User: The target is a DUF6527 family protein from Alphaproteobacteria, and the sequence may be a single domain of it. The binder is a 92-residue minibinder.
Target: MKFTPVFRSILVSLRLVSRPDLTVRRAVEQPASKDLVGGEIVIVGEKTQLKWAVLKCPGGCGNIMRLPLRDRASPRWSVTADWLGRATATPSVHQKNACRAHYWIKRGRVVWCEDSWCGPSNGTHA
Starting binder: MKAIVKISIFSRGEVKIKTINIKGENMDEIVDEIFKEFDKIFDEIDDPDLRLEAIIYMDDGKIYYLNDGNKFALLDKKGNVLEYPLPIEADQ

Computed backbone of the complex, before any changes:
Amino acid sequence: MKFTPVFRSILVSLRLVSRPDLTVRRAVEQPASKDLVGGEIVIVGEKTQLKWAVLKCPGGCGNIMRLPLRDRASPRWSVTADWLGRATATPSVHQKNACRAHYWIKRGRVVWCEDSWCGPSNGTHA
Amino acid sequence: MKAIVKISIFSRGEVKIKTINIKGENMDEIVDEIFKEFDKIFDEIDDPDLRLEAIIYMDDGKIYYLNDGNKFALLDKKGNVLEYPLPIEADQ
Repeated sequence: MKFTPVFRSILVSLRLVSRPDLTVRRAVEQPASKDLVGGEIVIVGEKTQLKWAVLKCPGGCGNIMRLPLRDRASPRWSVTADWLGRATATPSVHQKNACRAHYWIKRGRVVWCEDSWCGPSNGTHA
Repeated sequence: MKAIVKISIFSRGEVKIKTINIKGENMDEIVDEIFKEFDKIFDEIDDPDLRLEAIIYMDDGKIYYLNDGNKFALLDKKGNVLEYPLPIEADQ
């Protein structure tokens, strides 16, 4: 999907799809924390040996999440992208400290859990 | 800032310690370098049950714990957890 970001932007501009909260970028090596942008989840590793899914907390606290993707990791996540690069992660992400964000990532959308301290239902924490 | 980082490598019922020295502008850069080192160790050791932990001795005297399971904590001198400055756990 060489032109997925451009194609997705066109469809969003035409209001044919919603602007996603999270889209996938692939990298072989860990991105530097300073280069991470909101709205992006970086899948780190080779296709046959995925290591991490790296993102900034979608609640806006600035924390960097490094979700293990390795088969035998505990805990472990699976992260996929659809044809528009929209991320889906399984299972949910629950930060037990700090901002206590609790959310699912489904088809590029952050779906906040009821017990989450941040997200649309808890107002803005800019 | 500077850190002395002791990485515990748990493989096949044994523990090996690797010590590295890291210089960085902030804690995020220190953590970045630790995860780069974790990745090197995962590539070097062919053990699907490999587990990695790090104790981070900062030059200001603070001590942190970090592992390959998304846990990050501030410790006291006796090793007790004082606070979790970064998100630690994902839930299913």
What does the binding site look like?

Expert: It is mostly strands and loops, with a short helical stretch at S33. Basic residues stand out: K51, R66, R70, R72 and K96. Among them lie the aromatic W52, W77 and W104, and the polar Q30, N63, S74 and N97. The starting binder, which is the first parent, reaches this surface with helix 1, several loops and its last strand, strand 6. Everything here is computed, not measured: the structures are models, and each verdict on binding comes from how a structure prediction model scored the interface.

User: Can the F35W + R51F mutant out-bind the parent?

Expert: No, it is predicted to fall far short, so the parent stays. On helix 1, F35 lies against target W52 and R66. W35 keeps both and adds Q30. R51, on strand 3, only grazes target S74, and F51 has no steady contact. Elsewhere, binder D39 loses its hydrogen bond to Q30, and D91 loses its contact and salt bridge with K96. With two mutations made together, the contacts don't show which one does the harm.

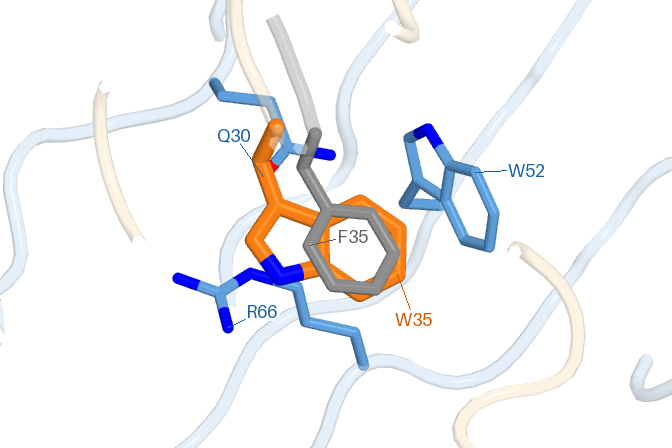
F35W beside target Q30, W52 and R66, with the old side chain gray, the new one orange and the target blue. Only one of the repeated predictions is pictured each time, with dashes for its possible hydrogen bonds; some don't hold up in repeat predictions, and the text doesn't count them.

User: Is the L86H + A90I mutant a poorer binder than the parent?

Expert: No, it is predicted to be an equivalent binder, and the parent is kept. L86, on strand 6, has only a slight touch on target N97, while H86 rests against N63. In the loop that follows, A90 sits on target W77, and I90 spreads over L67, W77 and Q95. Isoleucine is larger and greasier than alanine, which probably explains the wider contact, but the extra coverage brings no predicted gain.

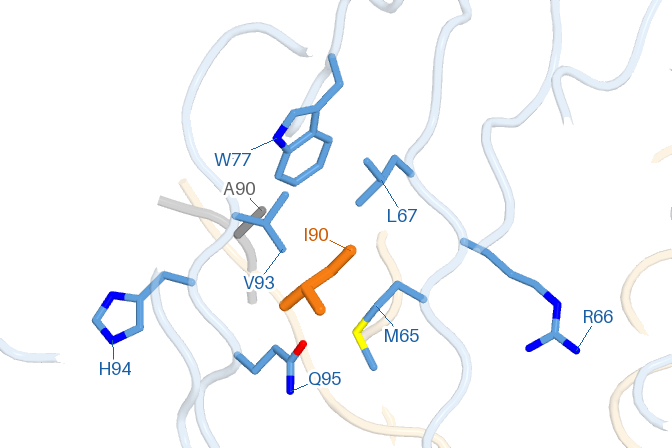
A90I near target M65, R66, L67, W77, V93, H94 and Q95.

User: Evaluate how Y84F + E89M affects this binder.

Expert: It probably matches the parent, which therefore stays. Both positions are on strand 6. Y84 has no steady target contact, whereas F84 gains a hydrogen bond to target N97 through its backbone, not its ring. E89 lies against K96, and M89 makes only light contact with M65, H94 and Q95. Binder D91 also loses its salt bridge with K96. Methionine has no charge to offer a lysine, yet the predicted binding holds, so contact with K96 at this position may be dispensable.

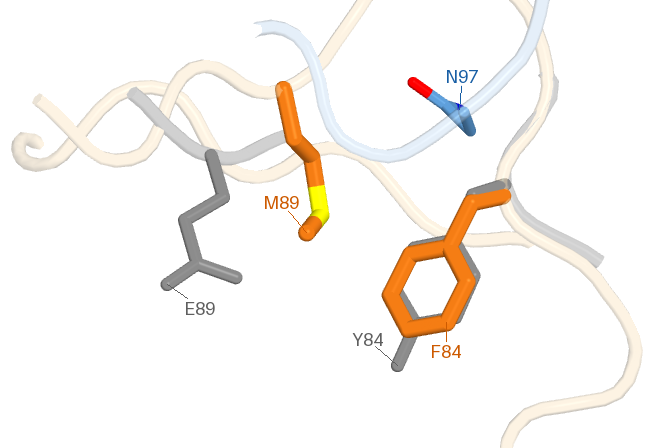
E89M and Y84F near target N97, with the old binder laid onto the new pose.

User: Can the D32Q mutant out-bind the parent?

Expert: No, it is predicted to fall far short, and the parent stays. D32, on helix 1, is a busy residue: it touches target A32 and S33, hydrogen-bonds to both the backbone and the side chain of S33, and forms a salt bridge with R66. With Q32, the model no longer settles on a trustworthy placement, so there are no new contacts to compare. This is a single mutation, so the predicted loss belongs to it. The likely reason is charge: glutamine is polar but neutral, and cannot form a salt bridge with an arginine.

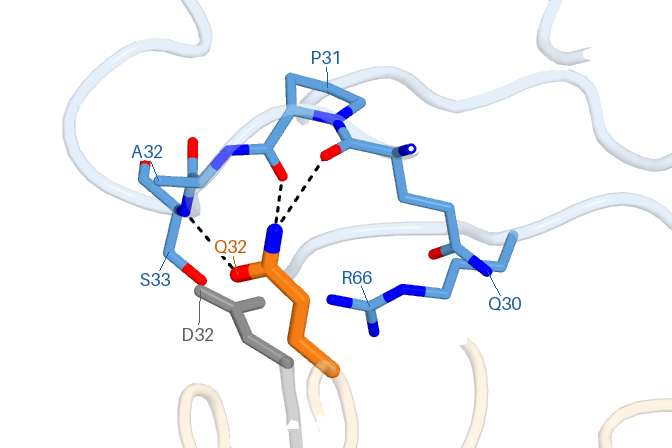
D32Q near target Q30, P31, A32, S33 and R66.

User: Is the R51E mutant a poorer binder than the parent?

Expert: Yes, it is predicted to be a much poorer binder, so the parent stays. E51 has no steady target contact, but R51 had little to lose, just its light touch on S74. Other parts of the binder shift: N70 meets target R66, I88 meets W77, and E89 pairs backbone to backbone with H94, while D91 loses K96 and Q92 loses P91. None of this accounts for so large a drop. The arginine may matter within the binder itself, but the contacts cannot confirm that.

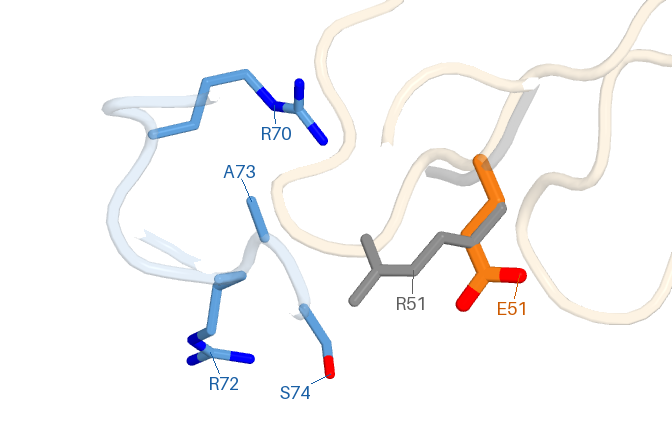
R51E near target R70, R72, A73 and S74.

User: Evaluate how F42N + Q92M affects this binder.

Expert: It probably underperforms the parent by a wide margin, and the parent is kept. F42, on helix 1, lies against target W52 and R70. N42 keeps only a hydrogen bond to R70. At the C-terminal end, Q92 sits on P91, while M92 has faint contact with P91, S92 and W104. D91 also loses K96. A plausible reason is that asparagine, small and polar, cannot replace the aromatic surface that phenylalanine offers W52, though Q92M was made alongside it and may share the blame.

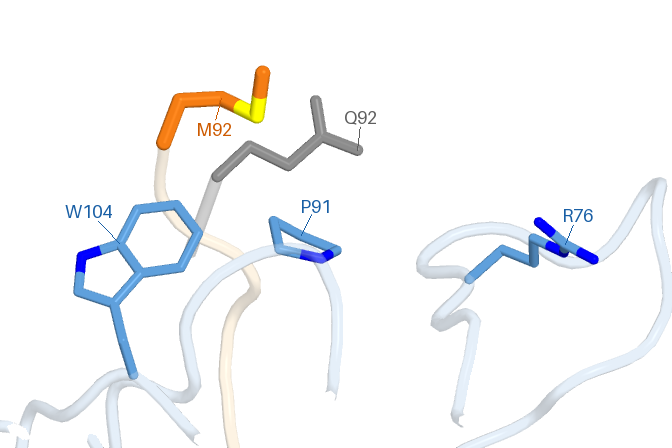
Q92M near target R76, P91 and W104.

User: Can the D28S + D49E mutant out-bind the parent?

Expert: No, it is predicted to fall short, and the parent stays. D28, near the start of helix 1, rests against target S33, and the smaller S28 hardly reaches it. D49, in a loop, has a salt bridge with R72, which E49 preserves. Y84 even gains a backbone hydrogen bond to N97. Since the acid at 49 keeps its partner, the weakened contact at 28 is the likelier cause, but the two mutations are not separated.

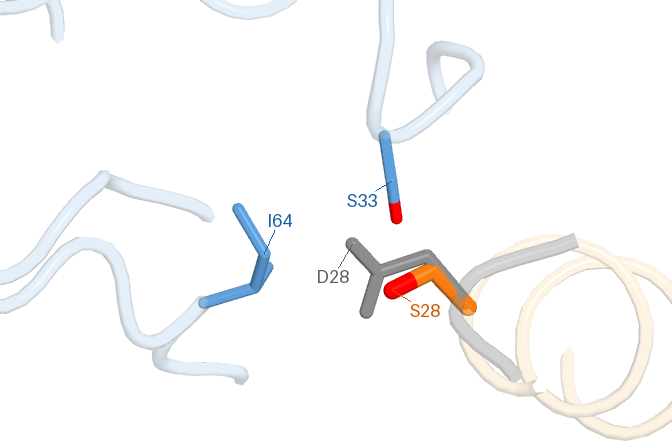
D28S near target S33 and I64.

User: Is the D39E + G69L mutant a poorer binder than the parent?

Expert: No, it is predicted to be an equivalent binder, so the parent stays. On helix 1, D39 hydrogen-bonds to target Q30 and W52 and touches K51. E39 touches E29, K51 and W52, and its side chain bonds to the backbone of Q30. In a loop, G69 only brushes P68, S74 and P75, while L69 sits firmly on P68 and A73. F38, P48 and D68 gain contacts too. Glutamate keeps the negative charge beside K51, which may be why the swap is tolerated, but all the added contact earns nothing in the prediction.

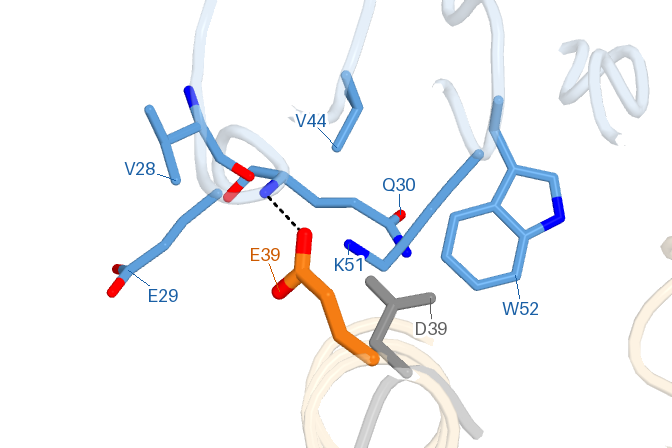
D39E near target V28, E29, Q30, V44, K51 and W52.

User: Evaluate how D49N + D91T affects this binder.

Expert: It probably matches the parent, which stays in place. D49 has its salt bridge with target R72, and N49 replaces that with a hydrogen bond. D91, in the C-terminal loop, touches H94 and K96 and has a salt bridge with K96. T91 gives these up and hydrogen-bonds to S92 instead, through both backbone and side chain. Two salt bridges go with no predicted cost, perhaps because the new polar contacts make up for them.

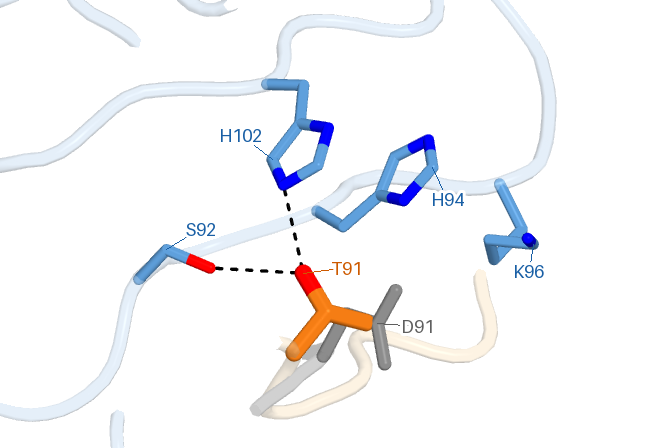
D91T near target S92, H94, K96 and H102.

User: Can the R51M + E89D mutant out-bind the parent?

Expert: No, it is predicted to fall far short, and the parent stays. D89 looks good on paper: it keeps its contact with target K96, adds a salt bridge there and pairs backbone to backbone with H94. M51 has no steady contact. D91 reaches H102 but loses K96, and D39 loses its bond to Q30. The better contacts at 89 don't explain the drop. R51E alone was also predicted to be much weaker, so losing R51 is a reasonable suspect, though not a proven one.

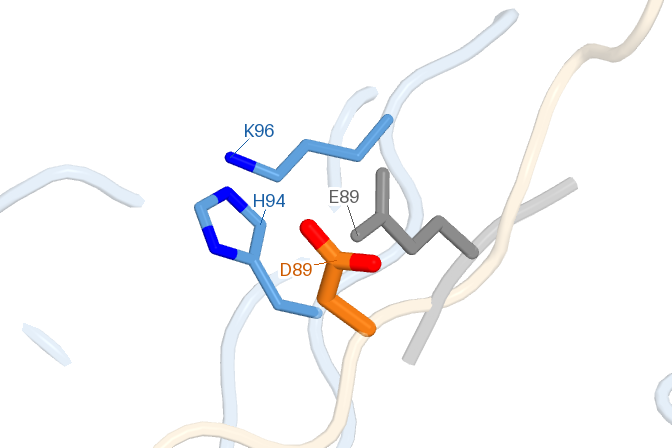
E89D near target H94 and K96.

User: Is the L86Q mutant a poorer binder than the parent?

Expert: No, it is predicted to be an equivalent binder, so the parent is kept. Where L86 has slight contact with target N97, Q86 lies along K96. The rest of strand 6 adjusts: I88 meets W77, and E89 pairs with the backbone of H94 and forms a salt bridge with K96. In exchange, D91 loses K96 and Q92 loses P91. These gains and losses may roughly cancel. As a single mutation, it shows that a polar side chain is tolerated at 86 in this parent.

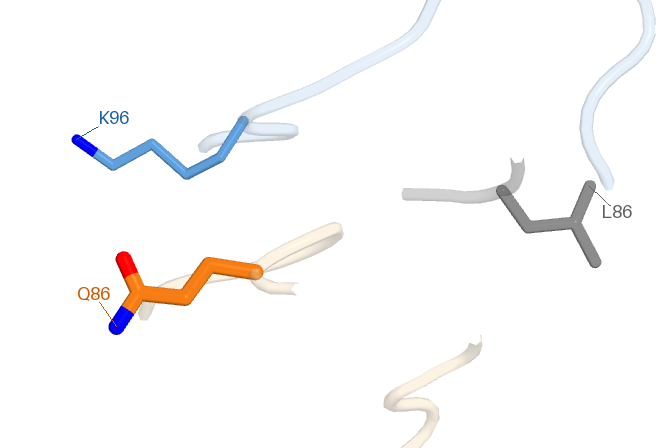
L86Q near target K96, with the old binder laid onto the new pose.

User: Can the G69N + Y84L mutant out-bind the parent?

Expert: Yes, it is predicted to bind better, and it becomes the new parent. G69 only brushes target P68, S74 and P75. N69 lies against P68 and P75, and its side chain hydrogen-bonds to the backbone of S74 and P75. L84 does little, with a light touch on N97. Along strand 6, P87 and E89 pair with the backbones of K96 and H94, and I88 meets W77, while D91 loses K96 and Q92 loses P91. Asparagine brings a polar side chain that glycine lacks, which probably helps, but Y84L may contribute too.

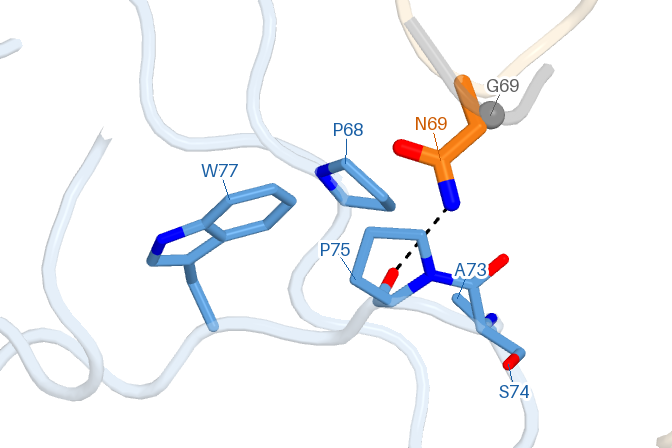
G69N near target P68, A73, S74, P75 and W77.

User: Is the D68V + L86F mutant a poorer binder than this new parent?

Expert: Yes, it is predicted to be a poorer binder, so the G69N + Y84L parent stays. D68, in a loop, has a salt bridge with target R70. V68 touches W52 instead. L86 has a backbone hydrogen bond to N97, which F86 trades for contact with N63. Around them, F42 loses W52, and N69 loses P68 and its bond to P75. F35, P48 and N70 gain contacts that do not compensate. Valine has no charge to offer R70, a possible reason, but F86 could equally be at fault.

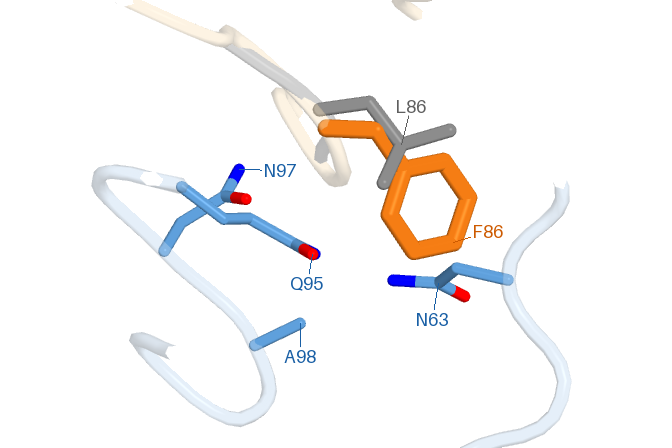
L86F near target N63, Q95, N97 and A98.

User: Evaluate how L50I + P87K affects this binder.

Expert: It probably outperforms the parent, and it is carried forward. L50, in a loop, has a backbone hydrogen bond to target R70, which I50 reduces to a faint touch. On strand 6, K87 keeps the backbone pairing with K96 that P87 had, lies against K96 and adds a backbone bond to N97. Nearby, P85 bonds to N63 through its backbone, and L86 meets Q95. Lysine facing lysine is no charge match, so the new contacts along the strand are the likelier help. L50I is not tested separately.

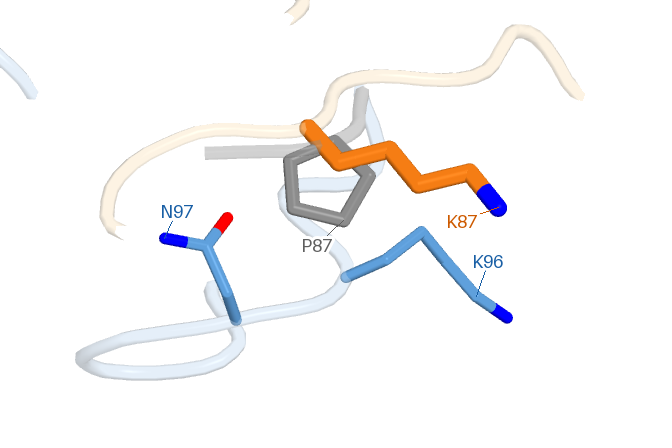
P87K near target K96 and N97.

User: Can the P85K mutant out-bind the parent?

Expert: Yes, it is predicted to bind better, and it becomes the parent. The credit is clear, since this is a single mutation, but the reason is not. P85 has backbone hydrogen bonds to target N63 and N97, and K85 has the same two, with no listed contact from its longer side chain. The one local change is that L84 now lies against N97 instead of bonding to it through the backbone. The contacts don't explain the gain.

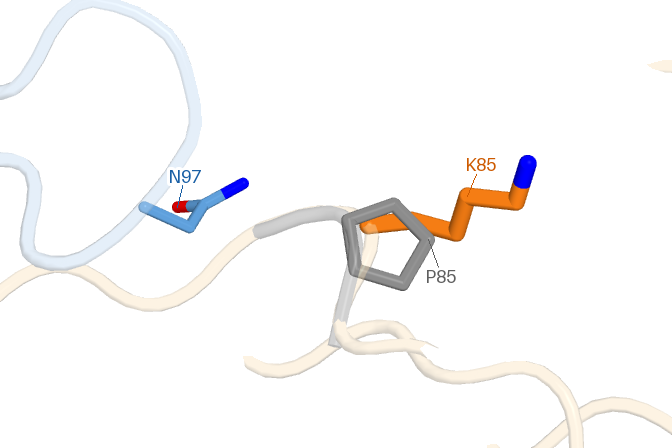
P85K near target N97.

User: Is the N69T + A90Q mutant a poorer binder than the parent?

Expert: No, it is predicted to be an equivalent binder, so the parent is kept. T69 stays on target P75 but loses P68 and the hydrogen bonds to the backbone of S74 and P75. Q90 keeps A90's contacts with P75, W77 and P91, and its side chain adds a bond to the backbone of R76. D91 moves from H94 and H102 to S92, and K85 loses N63. The new polar bond at 90 may offset what is lost at 69.

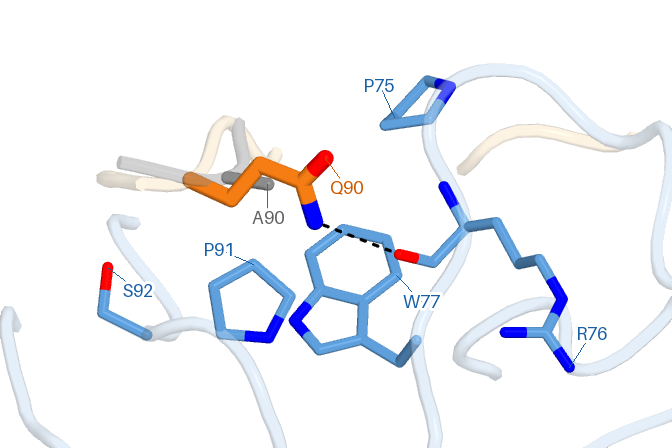
A90Q near target P75, R76, W77, P91 and S92.

User: Which design comes out best?

Expert: The P85K mutant, which carries L50I, G69N, Y84L, P85K and P87K together. It is predicted to bind much better than the starting design, though whether it really binds is unknown.
Best design: MKAIVKISIFSRGEVKIKTINIKGENMDEIVDEIFKEFDKIFDEIDDPDIRLEAIIYMDDGKIYYLNDNNKFALLDKKGNVLELKLKIEADQ

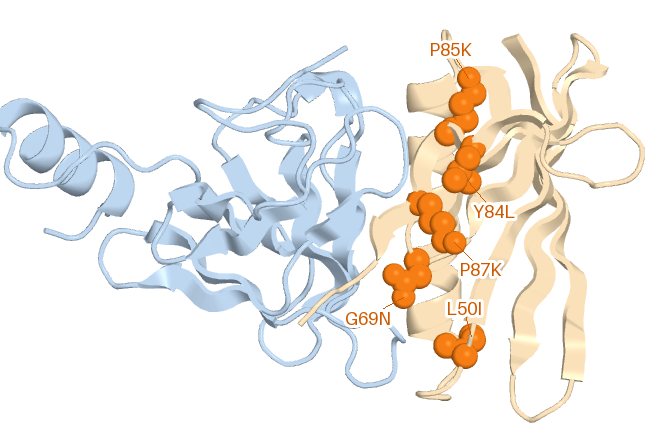
The whole complex, target pale blue and binder pale orange, with the side chains that differ from the start as orange spheres.

User: So what does this target want from a binder?

Expert: The predictions favor an acidic, partly aromatic helix 1. D32 matters most clearly, as a negative charge for target R66 and a partner for S33; neutral glutamine is a large predicted loss. Position 39 accepts aspartate or glutamate near K51. D28 is best left alone, though its loss was only seen beside D49E. F35 and F42 lie against W52, so keep phenylalanine there: tryptophan at 35 and asparagine at 42 both appear in much weaker mutants, each with a second mutation. Keep R51 too, since every mutant without it is predicted to be far weaker, for reasons the contacts don't show.

In the loops, position 49 needs a polar partner for R72, and asparagine seems to serve as well as an acid. D68 pairs with R70, and replacing it with valine is risky. Asparagine suits 69, where it can bond to the backbone of S74 and P75, though threonine and A90Q together cost nothing.

Strand 6 should run along target H94 to N97, largely through backbone bonds. Lysine is favored at 85 and, with less certainty, at 87. Position 86 takes leucine or glutamine, while phenylalanine there is doubtful. Position 90 is forgiving. Above all, avoid giving up the acid at 32, and don't count on added contact alone: several mutants gained it with no predicted benefit.